Engineer: The target is Speckle type BTB/POZ protein from Myotis, possibly a single domain of it. The site takes in an N-terminal loop, the strand that follows and the neighbouring helices.

Target sequence: MQWSRTKSRIEIIDMEPGVFNEMMCFIYTEKAPNLDKMVDGLLAAADKYALELLKVMCEEALCRHLSEENAAEMLTLADLHRADQLKPQAVDFINSHAEDILETEEWQAMVGSHPHLVAANSPQSLT

Starting minibinder, 65 residues: SRWEQLRRLLDQHPPAPESDDYEVLDEMLFEGEDDEGRPVRVRPLDLEEDGRTVLRIDVSVREPQ

Predicted complex (target, then binder):
């Protein structure tokens, strides 16, 4: 048995090694056993390389981890990566917990850096 | 196919710089078959003299004799 190299050596410049390994595992097995440990990076990779099922898996994991502390960040990630399953869940979570979330440092940071998301997704903008 | 997804992804990346000093690591990132049924494996590359971490991979196809 003999191995040959036909276009065999490639440089990956756009993701962390752990994220690449998990993405390869998904392509090979359709499973991502370490997804929860690197979900942000894996979502970015799945979006970039159009791995639709992996993207949905990442969005489901992010939805499970929604909290008052991270909801603003989740909305930002959903917008950045066009995460159409995560975004409405994050908006609903923010609306349901608005009293507690609007005072968080994460929300205030999002107001400063992504004001378009505040204007478009604020509970007051829906009236 | 899984190989077609992998090949499309890999084709979007530049070739690694030429070097005789690469070491193929003892980790399998992907093992499967191409569209012609040839065994394919993907493994990490390490460069002994590289002072920083850069992700590189070796893609090998087993040719019939």
């Amino acid at each position: 048995m003999q191995w040959s190299r036909t276009k065999s050596r490639i440089e990956i410049i756009d993701m962390e090694p752990g994220v690449f390994n998990e993405m390869m595992c998904f392509i090979y097995t359709e499973k991502a056993p370490n997804l929860d440990k690197m979900v942000d990076g894996l979502l970015a990779a799945a979006d970039k390389y159009a791995l639709e099922l992996l993207k949905v898996m990442c969005e489901e994991a992010l939805c499970r981890h929604l909290s008052e502390e991270n909801a603003a960040e989740m909305l930002t990630l959903a917008d950045l990566h066009r995460a159409d399953q995560l975004k409405p869940q994050a908006v609903d979570f923010i609306n349901s917990h608005a009293e507690d979330i609007l005072e968080t440092e994460e929300w205030q940071a999002m107001v400063g850096s992504h004001p378009h998301l505040v204007a478009a997704n604020s509970p007051q903008s829906l009236t | 196919s899984r190989w077609e997804q992998l090949r499309r992804l890999l084709d979007q990346h530049p070739p690694a710089p030429e070097s005789d000093d690469y070491e193929v690591l003892d980790e399998m990132l992907f093992e499967g078959e191409d569209d012609e049924g040839r065994p394919v494996r993907v493994r990490p590359l390490d460069l002994e003299e590289d002072g920083r971490t850069v992700l590189r991979i070796d893609v090998s196809v087993r040719e019939p004799q």

How do they meet?

Analyst: Every structure and binding effect here is predicted by computation, with none measured in a laboratory. The binder's third strand pairs with the target's backbone along Ser4 to Ile12. Its first helix and its sheet cover a largely hydrophobic target surface that includes Phe20, Met24, Tyr28 and Tyr49. Each design is made from the best so far, the parent, and compared with it.

Engineer: What does E31L/L45Q do, in the binder's first and second strands?

Analyst: Computed binding goes down sharply. In the parent, Glu31 rests against target Tyr28, and Leu45 against target Arg9. The mutant cannot be placed reliably, so its contacts are unknown, and neither mutation can be blamed alone.

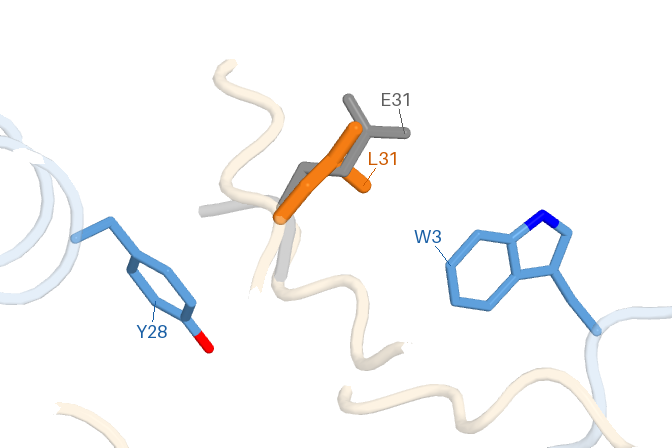
E31L near target Trp3 and Tyr28, with the old side chain in gray, the new one in orange and target residues in blue. Each close-up shows one of several predicted models, with close polar atoms joined by dashes; some don't hold up in repeat predictions, and the text doesn't count them.

Engineer: And E31L/R62H?

Analyst: Computed binding goes down. Binder Arg62, in the tail, lies against target Met1, Gln2 and Trp3, and the mutant's placement is uncertain. Both designs so far share E31L, which makes it a suspect, but neither isolates it.

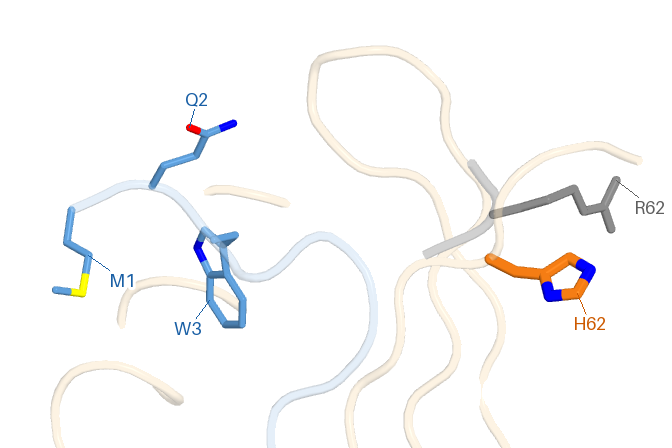
R62H with target Met1, Gln2 and Trp3.

Engineer: What about P64R, also in the tail?

Analyst: Computed binding goes up, and this becomes the parent. Neither proline nor arginine holds a steady target contact here, so local contacts don't explain the gain. Elsewhere, new hydrogen bonds link binder Leu29 to target Asn21 and binder Glu33 to target Tyr28, while binder His13 loses its bond to target Asp14.

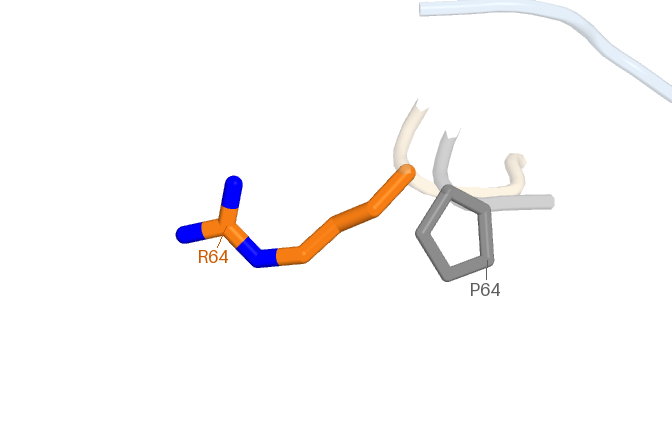
P64R, with the old binder laid onto the new pose and no target residue near enough to draw.

Engineer: How does P44A/D46N fare, in the second strand?

Analyst: It takes computed binding up, and both mutations are carried forward. Neither old residue engages the target steadily. Now Ala44 nestles against target Phe20 and Met24, and Asn46 hydrogen-bonds to target Asn21. A methyl group plausibly suits that hydrophobic patch, and a neutral amide its polar rim. Removing proline may also help the strand, but the contributions can't be separated.

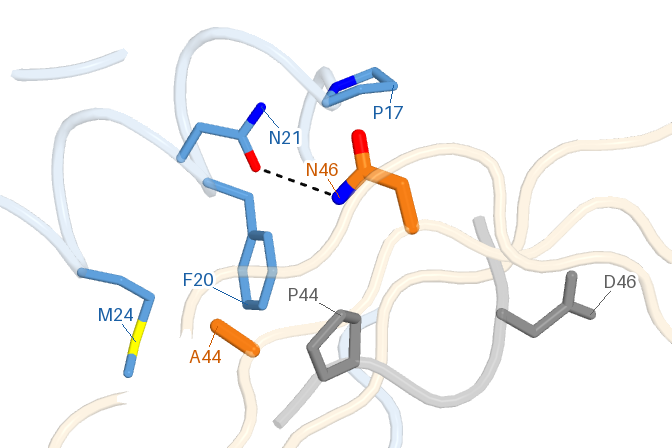
P44A/D46N with target Pro17, Phe20, Asn21 and Met24, the old binder laid onto the new pose.

Engineer: What happens with I57Y, in the third strand?

Analyst: Computed binding drops. Ile57 pairs its backbone with target Ile10 and touches that residue, Phe20 and Met24. Tyrosine keeps those side-chain neighbours and adds a hydrogen bond to target Asn21, but the binder shifts, and the backbone partner becomes target Ser8. The larger ring probably doesn't fit the original arrangement.

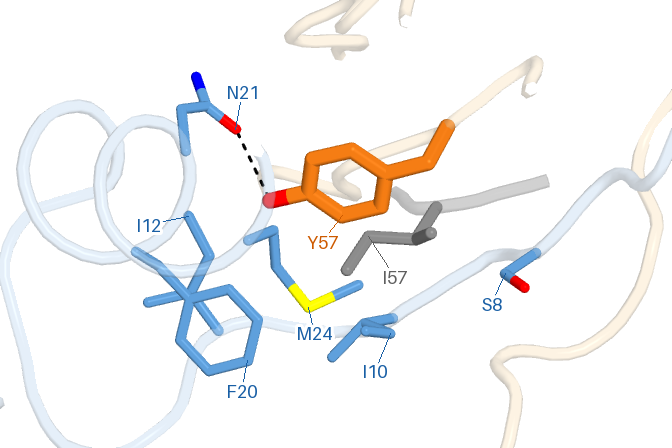
I57Y among target Ser8, Ile10, Ile12, Phe20, Asn21 and Met24.

Engineer: And Q5E, in the first helix?

Analyst: Computed binding falls steeply. Gln5 leans on target Leu51, and the glutamate version has no dependable placement. The two side chains are similar in shape, so the cost may come from putting a charge beside a hydrophobic surface.

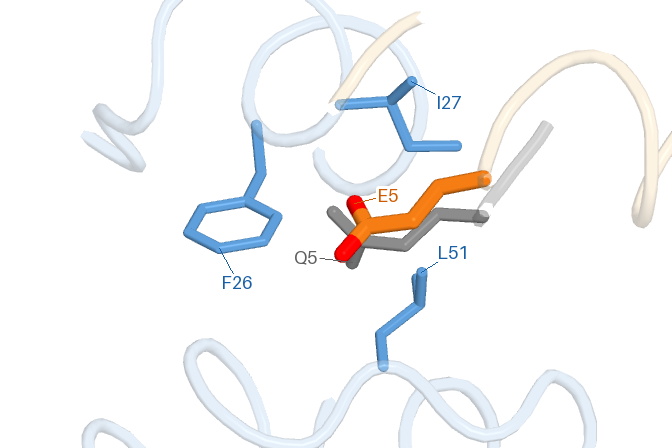
Q5E with target Phe26, Ile27 and Leu51.

Engineer: What does A44I give, in the second strand?

Analyst: A large drop in computed binding. Ala44 sits against target Phe20 and Met24, whereas with isoleucine no trustworthy complex emerges. The likely reading is that this spot, though hydrophobic, lacks room for a branched side chain.

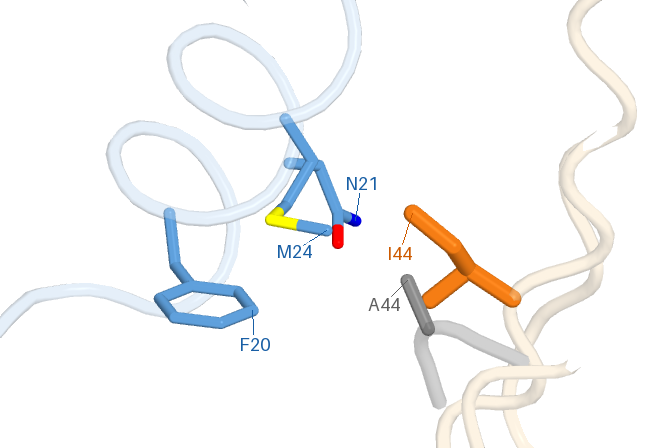
A44I beside target Phe20, Asn21 and Met24.

Engineer: How about P15E/D58H, in the loop after the first helix and in the third strand?

Analyst: Computed binding goes far down. Pro15 only grazes target Arg9, while Glu15 lies against it and hydrogen-bonds to its backbone. His58 also touches that arginine, but gives up Asp58's salt bridge to it and the contact with target Thr6. Binder Asn46 loses its bond to target Asn21 too. The missing charge pair may matter, though either mutation could be responsible.

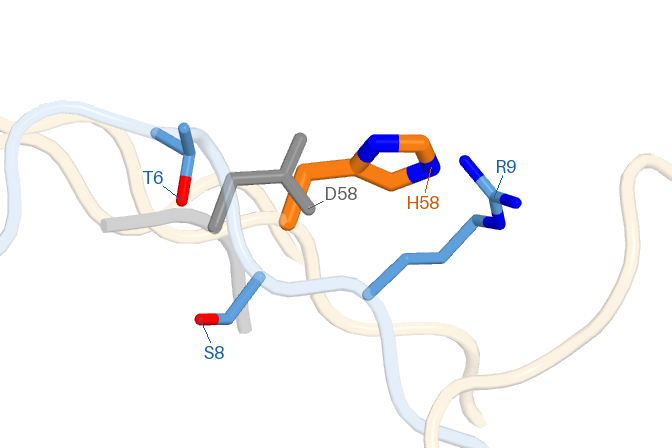
D58H with target Thr6, Ser8 and Arg9.

Engineer: And F30L/N46D, in the first and second strands?

Analyst: That sends computed binding down a long way. In the parent, Phe30 covers target Met24 and Tyr28, and Asn46 bonds to target Asn21. The mutant's position is unresolved. Losing the broad aromatic face could hurt, as could restoring the charge at binder position 46.

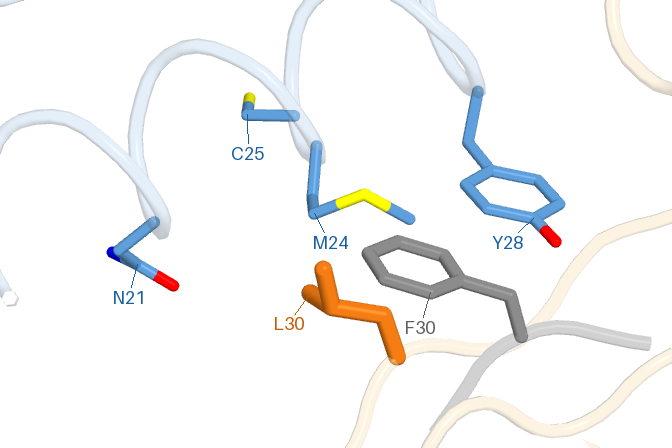
F30L near target Asn21, Met24, Cys25 and Tyr28.

Engineer: What comes of L9Q, in the first helix?

Analyst: Computed binding goes down heavily. Leu9 fits against target Met23 and Tyr49, and the prediction with glutamine is too uncertain to read contacts from. A polar amide is presumably a poor substitute between a thioether and an aromatic ring.

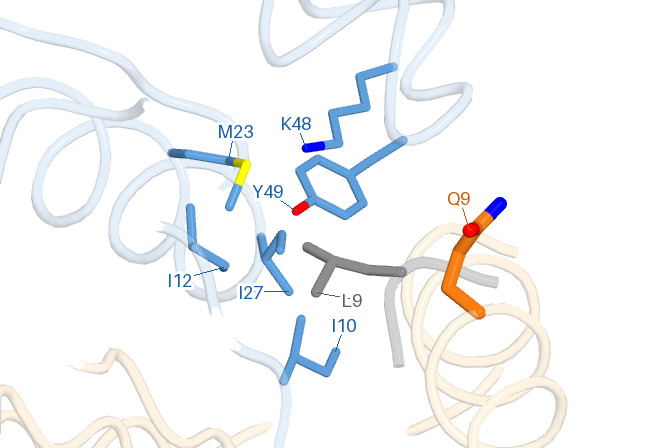
L9Q with target residues including Met23, Ile27 and Tyr49.

Engineer: What about V54K, in the third strand?

Analyst: Computed binding goes down. Val54 touches target Glu11. Lysine keeps that contact, forms a salt bridge there and reaches target Ile13. Meanwhile binder Ala16 loses target Glu11, and binder Ala44 loses target Met24. The new charge pair may not repay those losses, or the loss of valine's preference for strands.

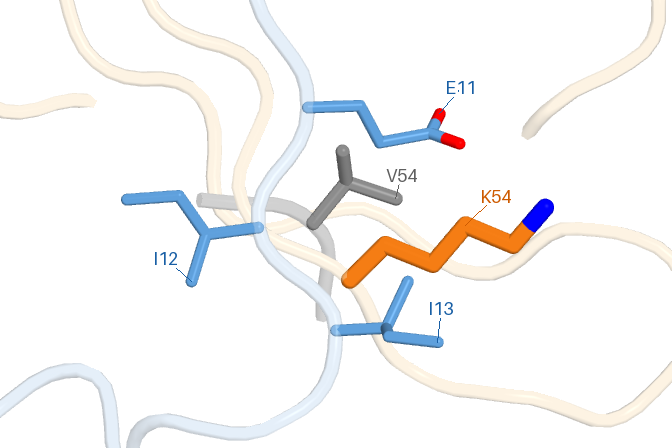
V54K beside target Glu11, Ile12 and Ile13.

Engineer: And H13M, just past the first helix?

Analyst: There is a steep fall in computed binding. His13 contacts target Ile10 and Tyr49, and hydrogen-bonds to that tyrosine and to the backbone of target Glu11. The methionine design has no reliable pose. Methionine offers hydrophobic bulk but cannot reproduce the ring's hydrogen bonds, which may be the difference.

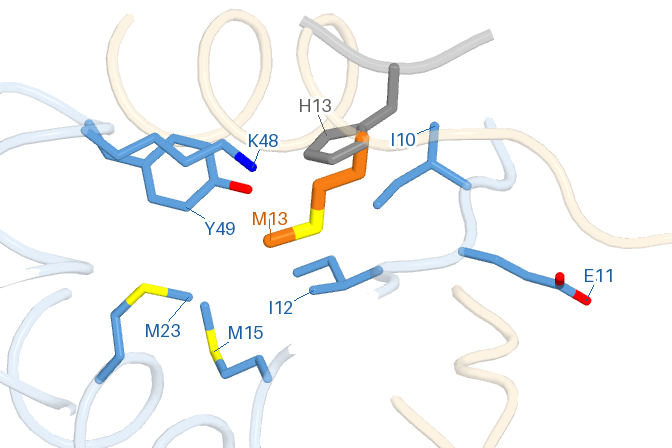
H13M laid onto the earlier design's pose, with target residues including Ile10, Glu11 and Tyr49.

Engineer: Back in the helix, what does L9V do?

Analyst: Computed binding drops sharply. Valine keeps leucine's contact with target Tyr49 but trades target Met23 for Phe20. Binder Ala44 comes away from target Phe20 and Met24, and binder Leu55 loses its backbone pairing with target Ile12. Together with L9Q, this suggests that the position needs leucine's reach as well as its hydrophobicity.

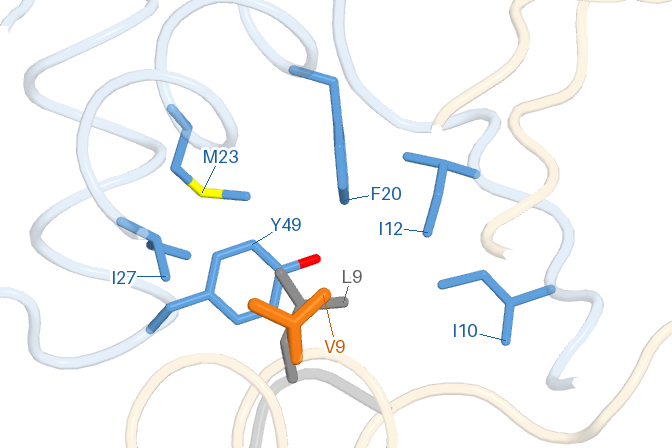
L9V with target residues including Phe20, Met23 and Tyr49.

Engineer: How does L55N turn out, in the third strand?

Analyst: Computed binding goes up, making this the new parent. Leu55 pairs with the backbone of target Ile12 and touches that residue, Met15, Pro17 and Phe20. Asparagine keeps the pairing and the contacts with target Ile12 and Phe20, and adds hydrogen bonds to the backbone of target Ile12 and Met15. Its short amide seems to satisfy backbone groups where the target's strand ends, which leucine's side chain cannot do.

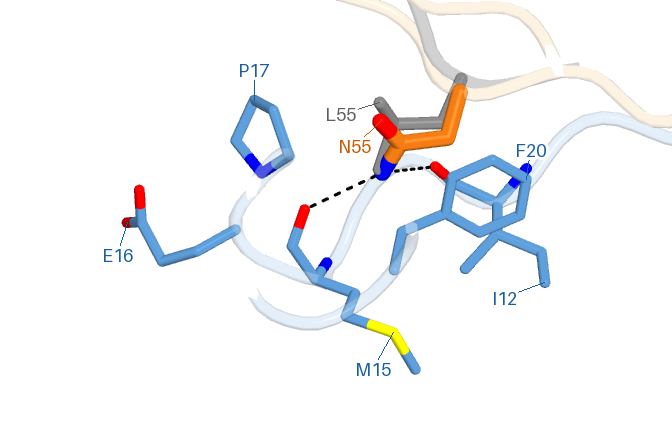
L55N with target Ile12, Met15, Glu16, Pro17 and Phe20.

Engineer: And N55Y at the same position?

Analyst: It brings computed binding down. Tyrosine preserves the backbone pairing and lies against target Ile12, Met15 and Phe20, but asparagine's side-chain hydrogen bonds disappear. With both leucine and tyrosine behind asparagine, those bonds appear to be worth more here than bulk.

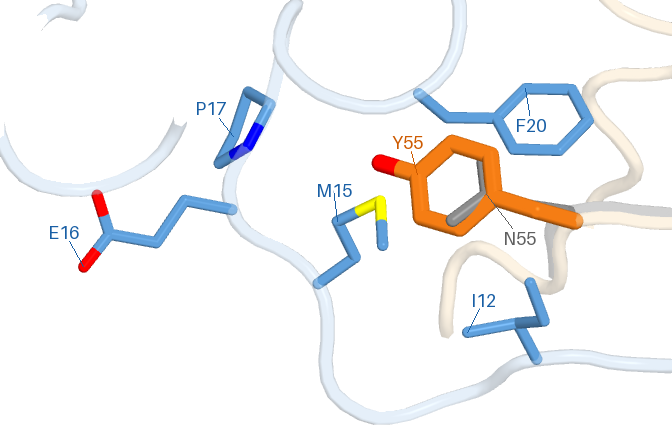
N55Y with target Ile12, Met15, Glu16, Pro17 and Phe20.

Engineer: What does E63R do in the tail?

Analyst: Computed binding holds about level, so the parent stays. Glu63 only brushes target Gln2 and Ser4, while arginine settles against target Trp3. The position seems tolerant of either charge.

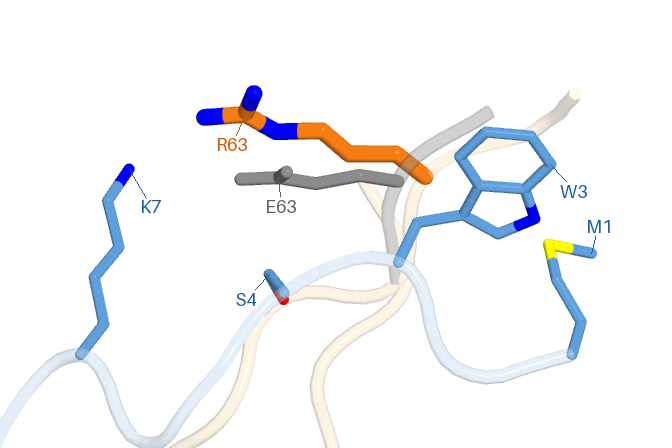
E63R near target Met1, Trp3, Ser4 and Lys7.

Engineer: And D58P, in the third strand?

Analyst: Computed binding goes down a great deal. Asp58 contacts target Thr6 and forms a salt bridge with target Arg9, whereas proline just skims target Ser8 and Arg9. Proline may distort the strand as well. Both replacements at this position lose the salt bridge, which suggests it matters, though neither tests charge alone.

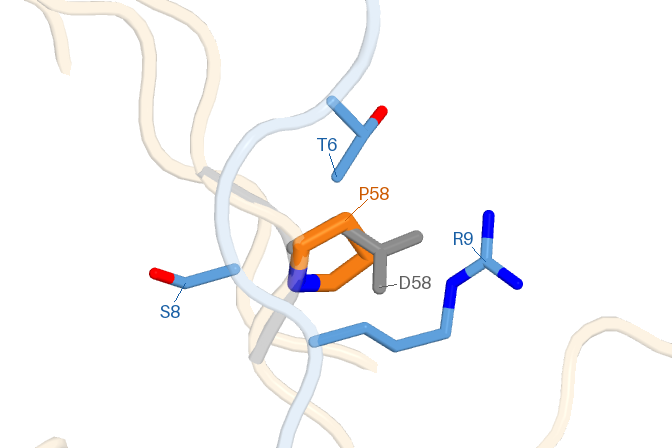
D58P with target Thr6, Ser8 and Arg9.

Engineer: Which design is best overall?

Analyst: The one carrying P44A/D46N/L55N/P64R. Its computed binding is far above the starting design's, and its interface is predicted with confidence.

Final sequence: SRWEQLRRLLDQHPPAPESDDYEVLDEMLFEGEDDEGRPVRVRALNLEEDGRTVNRIDVSVRERQ

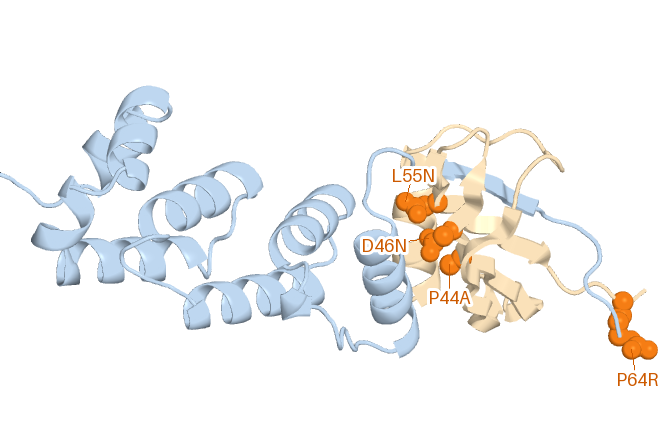
The whole final complex, with the target in pale blue, the binder in pale orange and side chains that differ from the start as orange spheres.

Engineer: So what does this target want from a binder?

Analyst: The predictions favor a strand that pairs with the target's backbone through binder positions 55, 57, 59 and 61. Along it, they prefer a short amide at 55 for the backbone of target Ile12 and Met15, isoleucine at 57 for target Ile10, Phe20 and Met24, and aspartate at 58 opposite target Arg9. In the second strand, they favor a small alanine at 44 together with asparagine at 46, facing target Phe20, Met24 and Asn21.

On the helix side, they favor binder Leu9 against target Met23 and Tyr49, binder His13 hydrogen-bonded to that tyrosine, and neutral binder Gln5 beside target Leu51. Binder Phe30 covers target Met24 and Tyr28, though its role is never isolated. Binder Arg64 is preferred to proline for unclear reasons, and touches target Met1 in the final complex.

They disfavor extra bulk at binder positions 44 and 57, a shorter or polar residue at 9, negative charge at 5, methionine at 13, lysine at 54, tyrosine at 55 and proline at 58. An added hydrogen bond or salt bridge does not ensure better computed binding when the surrounding fit changes with it.